# Side-chain swaps in a minibinder against an archaeal methyltransferase domain

Target, a methyltransferase type 11 domain-containing protein from unclassified Theionarchaea: MTRPAVCNFLAYLEGIDITHLEKNVLECGVGGRYPPLALFYERGHKTYGIDIADDRIVLANAFSREHDMNLNIIRGDMRDIPFDNESFSFVYECDSMCHLTKKDTNVTIKEMTRVLKKGGYLSVGFFLLDNWPLDGEERNAGEFWIHYGGRDVVHSYFTDDEPEQYFADLEIVWKEKRTILYRDAIAQISQKDWIEWYDDTWTRYSREEWINLYNERLLRYRQSSLQYIAQKPI

Starting binder, 77 residues: MKKYYIEINIYFGEDDRSIEVIAYDEDGNILIDLELDPDEEIDYIDEILQEIKVPEGDEDVLFNVLKDYVKNIPDYF

Predicted starting complex, target first:
Amino acid sequence: MTRPAVCNFLAYLEGIDITHLEKNVLECGVGGRYPPLALFYERGHKTYGIDIADDRIVLANAFSREHDMNLNIIRGDMRDIPFDNESFSFVYECDSMCHLTKKDTNVTIKEMTRVLKKGGYLSVGFFLLDNWPLDGEERNAGEFWIHYGGRDVVHSYFTDDEPEQYFADLEIVWKEKRTILYRDAIAQISQKDWIEWYDDTWTRYSREEWINLYNERLLRYRQSSLQYIAQKPI
Amino acid sequence: MKKYYIEINIYFGEDDRSIEVIAYDEDGNILIDLELDPDEEIDYIDEILQEIKVPEGDEDVLFNVLKDYVKNIPDYF
């Protein structure tokens, strides 16, 4: 099974000449039941992964043991990556940075760039402000906070060109915008269930505004994201 | 390395699904402009891509990414 964003990175790499690069790769935010890093392992890469969440590391290590794969998963913060400069030919994250503020996203991409070898490739994704609805309390532009299990978690959303600022030290080679329209599922939501959705979740709309938006749900509902692939100069 | 811009639009309707892909280079030249039904055309993606003419050197990377995406679209949901 392939993952949406990370499938594109591996497929991109297999479509270009990387024979001059050592096959080693770092995934930031590797935790979970089926780590996409396993796809790189199957292609002969020496794999490394970091995650800050212990429960997610446990899941990834269980997968690693079940499939007899040496993925080299350790605890680490992507804002302070525990590896030396220019250690990896390939560095990526898949849906892991979206829970960072935009300031910490900048810190993370600088760290991913630091551990990337010259001539190596980086892949990162961003969720877009044209997602609808946007849930949570906006405390800074595009940064929406939701309370989960005793803590606040940020969901960062960007305008289409806003992430370009993060790539000043890199050469962008791939910019992908993906938009998904779930018209069947959204069309089938009853007005009663729509109103109950407000009661079960946080949104920036008032209750009255939310109720009035029911008739616009098919026109508005969408998921949009970006994926960038960039190369570090030699 | 060349820079590519990719727009992918995925539609999920009750009885139909579609993927729209537009790929262009940094000069604005359209390299791919494709619409297909992944439920009916996934088995023919290699033949569909063979009919698309792209500049030499762009074919491997663009087709590799598109094939992977089309073949895995059911897994995104």

The binder's first strand pairs with the target's strand from V173 to L181, continuing alongside R183 and D184. Its second helix lies against target A11, Y12, G15, I16 and W174. All structures and binding outcomes here are computed predictions, not measurements. Each variant is compared with its parent, the best design up to that point.

## L62R

L62R gives a large predicted loss. Binder L62 packs against target W174, whereas arginine touches V173 instead, and binder Y4 loses its backbone hydrogen bond to V173. A long, charged side chain probably suits this aromatic surface poorly.

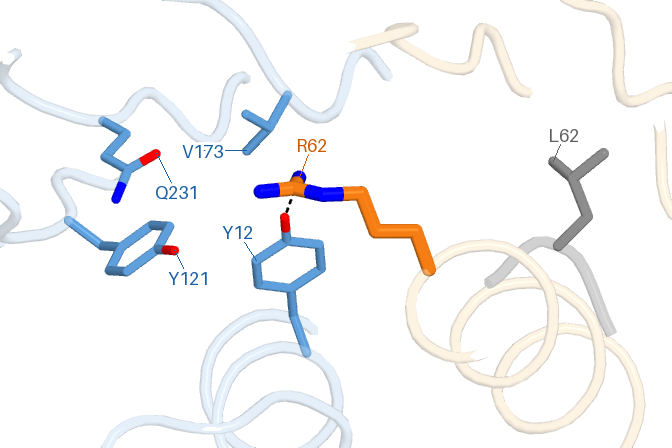
L62R near target Y12, Y121 and V173, with the parent overlaid on the new pose (old side chain gray, new orange, target blue). Only one of the repeated predictions is pictured each time, with dashes for its possible hydrogen bonds; the discussion ignores those that don't recur across predictions.

## N64S+D68T+Y69K+F77L

The predicted effect of N64S+D68T+Y69K+F77L is positive, and this variant becomes the parent. Binder S64 preserves the hydrogen bond to target A11's backbone, and T68 keeps A11 but leaves C7. K69 trades tyrosine's contacts with target R178 for a salt bridge to E176. L77 gives up target I180, while binder Y76 picks up both I180 and R178. The new charge pair may help, but no swap is isolated.

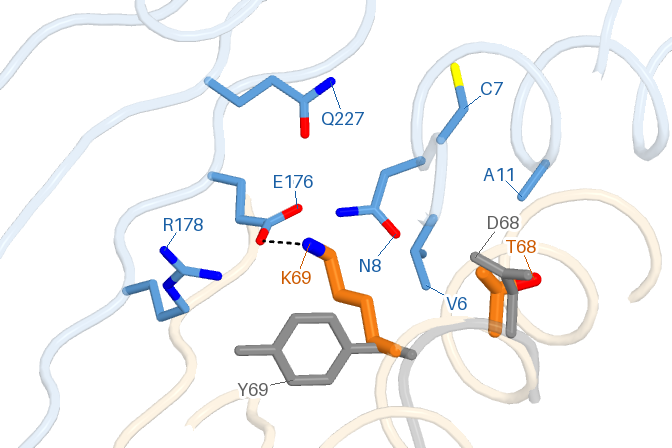
Y69K and D68T near target A11, E176 and R178.

## I6Y+E7Q+L62M+K69T

The calculation strongly disfavors I6Y+E7Q+L62M+K69T. Binder Y6 and M62 keep their predecessors' partners, including target W174, and position 7 still only grazes K177. T69 replaces the salt bridge to target E176 with a hydrogen bond to N8. That exchange may contribute, as may a poorer fit around W174.

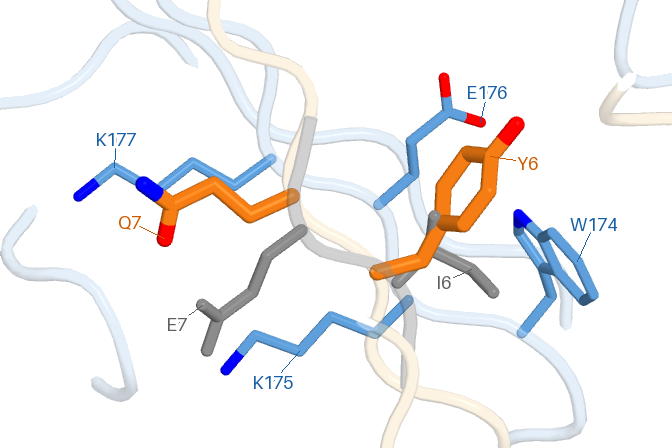
I6Y and E7Q beside target W174 through K177.

## F12Q

With F12Q, the modelled interaction gets weaker. Binder F12 packs against target I180 and Y182. Glutamine loses this packing and the backbone bond to D184, though it remains paired with L181 and R183. A polar amide appears to replace the nonpolar ring poorly.

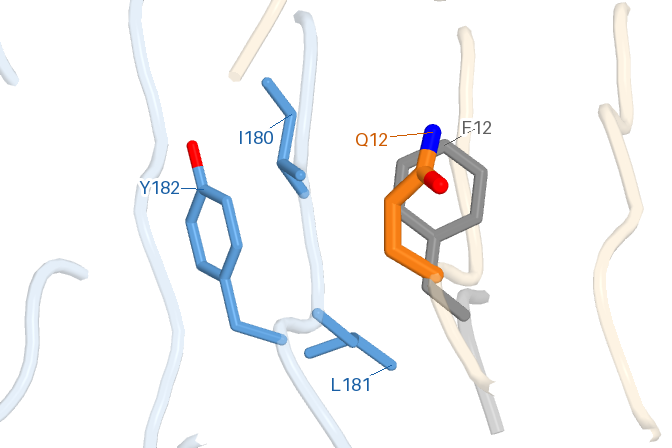
F12Q beside target I180, L181 and Y182.

## K2H+I8D+N9R+Y11P

K2H+I8D+N9R+Y11P is predicted to be highly deleterious. Binder D8 forms a salt bridge with target R178 but sits near the like charge of E176, and R9 approaches the positive R183. P11 exchanges tyrosine's packing on target L181 and R183 for backbone bonding, while binder F12 loses its bond to L181. H2 stays peripheral. Charge repulsion and a proline in the strand are both plausible costs.

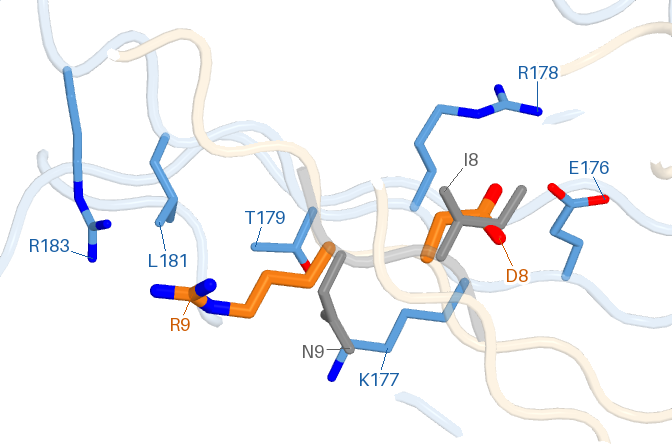
I8D and N9R near target E176, R178 and R183.

## Y11D

Y11D yields a predicted gain and is carried into the new parent. Aspartate retains tyrosine's packing against target L181 and R183 and adds a salt bridge to R183, the likeliest source of the benefit. The binder's tail also rearranges: P74 makes a backbone bond to target Y182, and Y76 leaves R178 and I180.

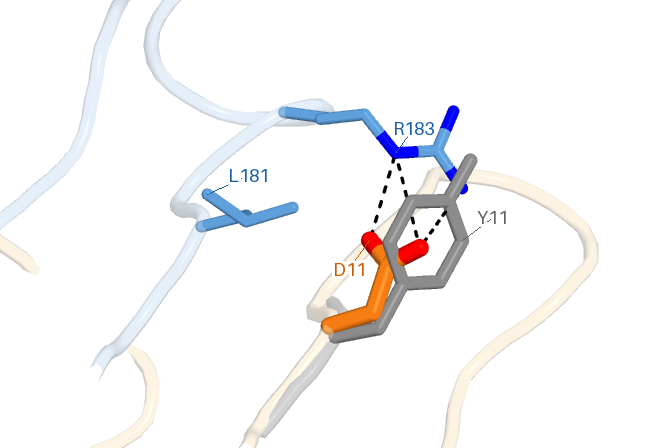
Y11D beside target L181 and R183.

## Y5L+I10D+F12W+Y76W

A large predicted loss follows Y5L+I10D+F12W+Y76W, and the binder shifts position. Binder L5 still touches target K175, but D10 loses isoleucine's packing on R178 and I180 and its backbone bond to L181. W12 retains only target Y182, and W76 loses tyrosine's contacts with target M1 and R3. Disruption of this end of the strand probably matters.

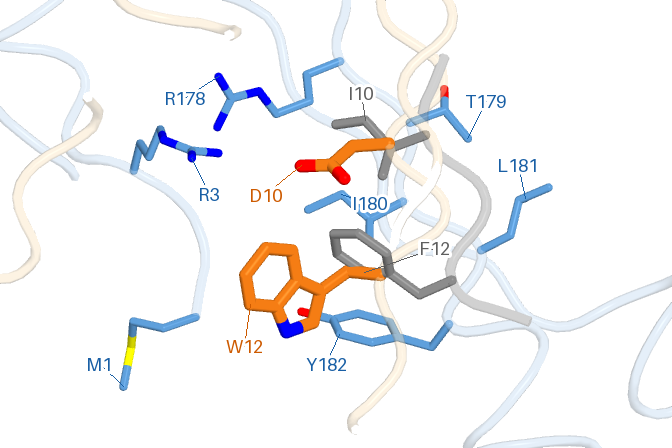
F12W and I10D near target R178, I180 and Y182.

## Y4E+Y5F+F12V+P74I

The modelled interaction gets much weaker with Y4E+Y5F+F12V+P74I. Binder E4 and F5 keep the existing contacts. The smaller V12 touches target Y182 but loses I180 and the backbone bonds to R183 and D184, while I74 loses proline's bond to Y182. The changes at 12 and 74 are thus the more evident suspects.

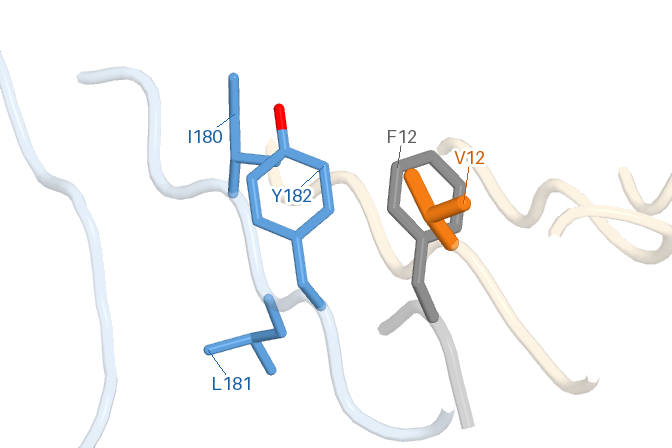
F12V beside target I180, L181 and Y182.

## F12Q with D11 present

On the parent carrying D11, the predicted effect of F12Q is strongly negative. Glutamine now holds no stable target contact, losing both the ring's packing and the backbone bonds. Binder I10 also leaves target R178, and D11 leaves L181, suggesting that F12 steadies its neighbors.

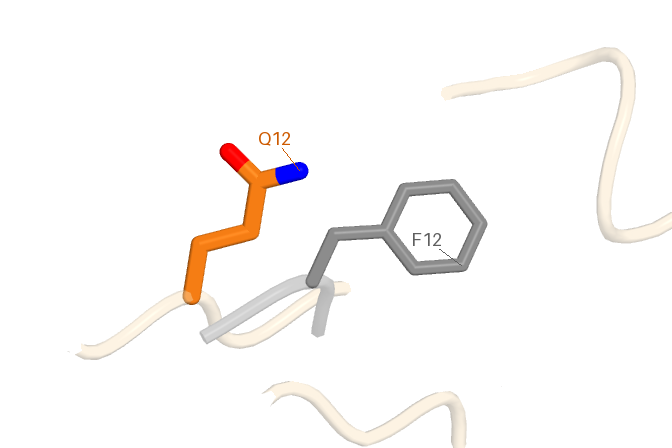
F12Q with the parent overlaid on the new pose and no target residue near enough to draw.

## I10W+D60N+V65L+L77F

I10W+D60N+V65L+L77F is strongly disfavored by the calculation. Binder W10 keeps target I180 but loses R178, and L65 keeps W174 but loses A11 and Y12. N60 still touches target G15, while F77 exchanges Y182 for W197. The larger side chains at 10 and 65 reach fewer partners, which may reflect a poor fit.

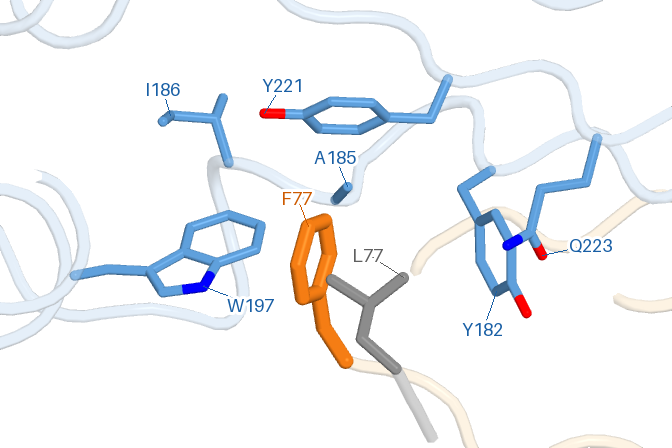
L77F near target Y182, A185, W197 and Y221.

## I8V+F12Y+K69L+P74V

I8V+F12Y+K69L+P74V produces a predicted loss. Binder V8 and Y12 preserve the contacts at their positions. L69 cannot form the salt bridge with target E176, V74 loses the backbone bond to Y182, and binder L77 leaves Y182 and A185. The cost may therefore lie in the helix and tail.

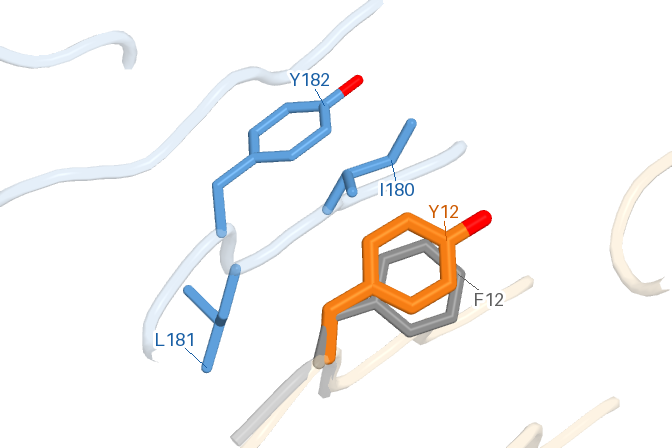
F12Y beside target I180, L181 and Y182.

## I6V

I6V is predicted to be neutral, so the parent keeps I6. Valine, also β-branched and suited to strands, maintains the packing on target W174 and E176 and the backbone bonds to K175 and K177. Isoleucine's extra carbon seems dispensable.

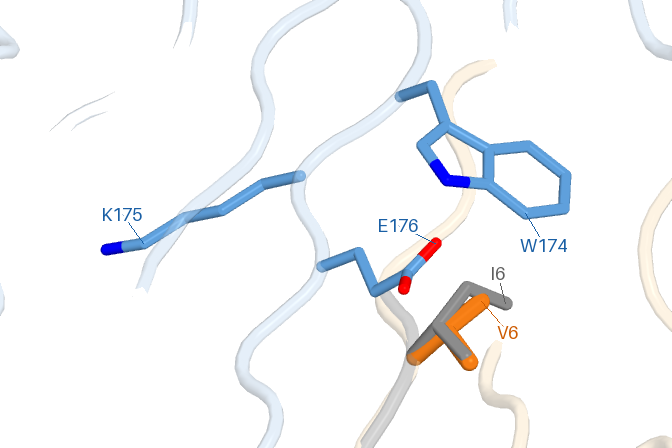
I6V beside target W174, K175 and E176.

## F12P

For F12P, the predicted loss is large. Proline still touches target I180 and Y182, but the backbone bonds to L181, R183 and D184 disappear. Its missing amide hydrogen and constrained backbone probably interrupt strand pairing.

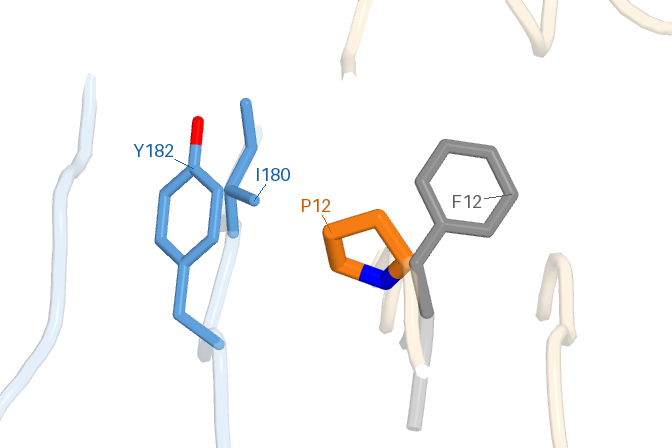
F12P near target I180 and Y182, with the parent overlaid on the new pose.

## S64M

S64M is predicted to be very deleterious. Binder S64 hydrogen-bonds to target A11's backbone, as asparagine did earlier, and methionine's side chain cannot donate that bond. The variant's placement on the target is unreliable, so the contacts cannot establish the cause.

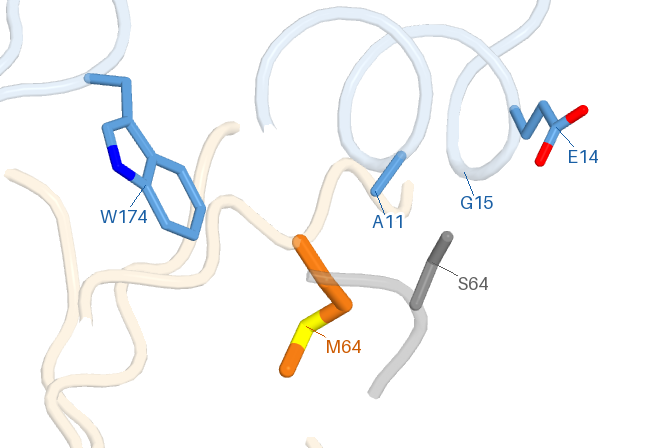
S64M overlaid on the parent's pose, near target A11, E14, G15 and W174.

## V61A

V61A makes the modelled interaction far weaker. Binder V61 packs against target Y12, G15 and I16 and forms a backbone bond with G15. Alanine keeps only Y12, suggesting that valine's branched bulk seats the helix on this nonpolar patch.

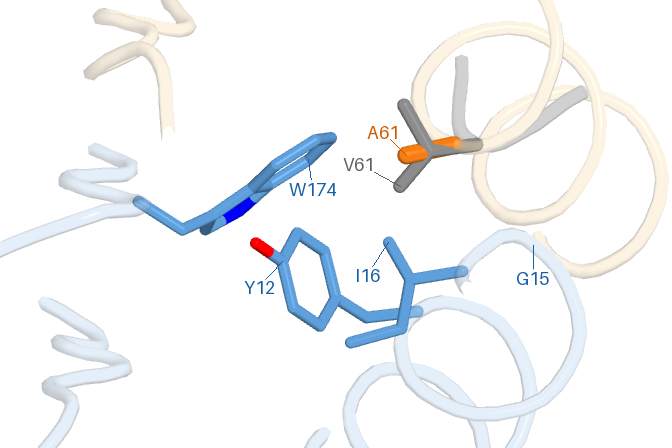
V61A near target Y12, G15 and I16.

## K3L+D11V+E14Y+L77V

The calculation heavily disfavors K3L+D11V+E14Y+L77V, and the binder moves on the target. Binder L3 adds contact with target W174, and Y14 replaces a like-charge approach to D184 with a backbone bond. However, V11 loses the R183 salt bridge and L181 packing, and V77 loses leucine's contacts with Y182, A185 and Y221. These losses may outweigh the additions.

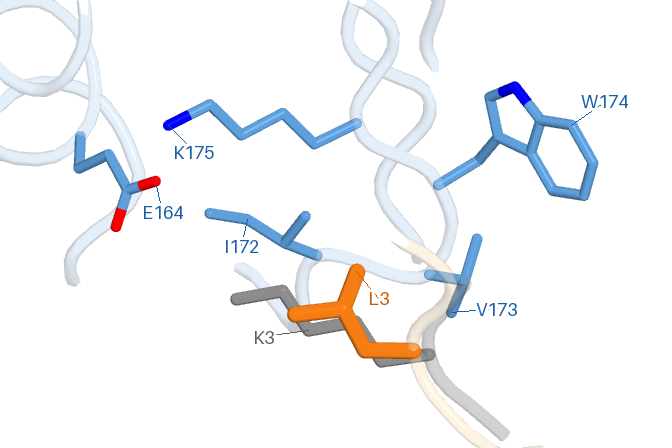
K3L near target I172, V173 and W174.

## What the predictions favor

The best design carries Y11D+N64S+D68T+Y69K+F77L, and its interface is predicted with confidence.

Final sequence: MKKYYIEINIDFGEDDRSIEVIAYDEDGNILIDLELDPDEEIDYIDEILQEIKVPEGDEDVLFSVLKTKVKNIPDYL

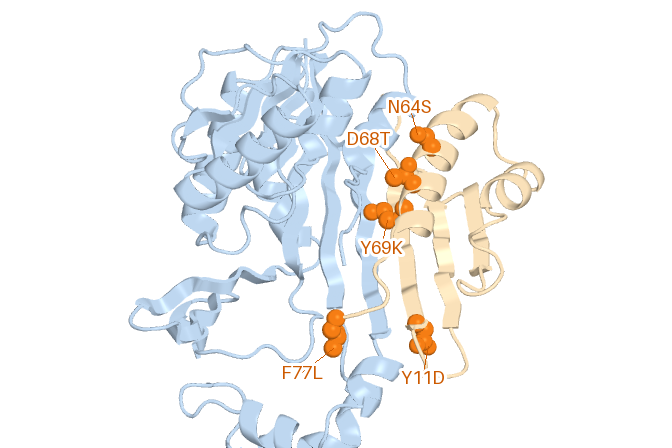
The final complex, with the target pale blue, the binder pale orange and the changed side chains as orange spheres.

The predictions favor a binder strand paired continuously with the target's, with branched nonpolar side chains at binder positions 6, 8 and 10. Either isoleucine or valine serves at 6. Position 12 favors phenylalanine against target I180 and Y182, and position 11 favors aspartate opposite R183.

On the binder's helix, they favor valine at 61 against target Y12, G15 and I16, leucine at 62 against W174, and a small hydrogen-bond donor at 64 for A11's backbone. V65, K69 opposite target E176, and the tail's P74 and L77 are also worth retaining, though their swaps occur only in combinations.

Changes to avoid are glutamine or proline at binder position 12, alanine at 61, arginine at 62 and methionine at 64. On weaker evidence, the predictions also disfavor acidic side chains at 8 and 10 and extra bulk at 10 and 65.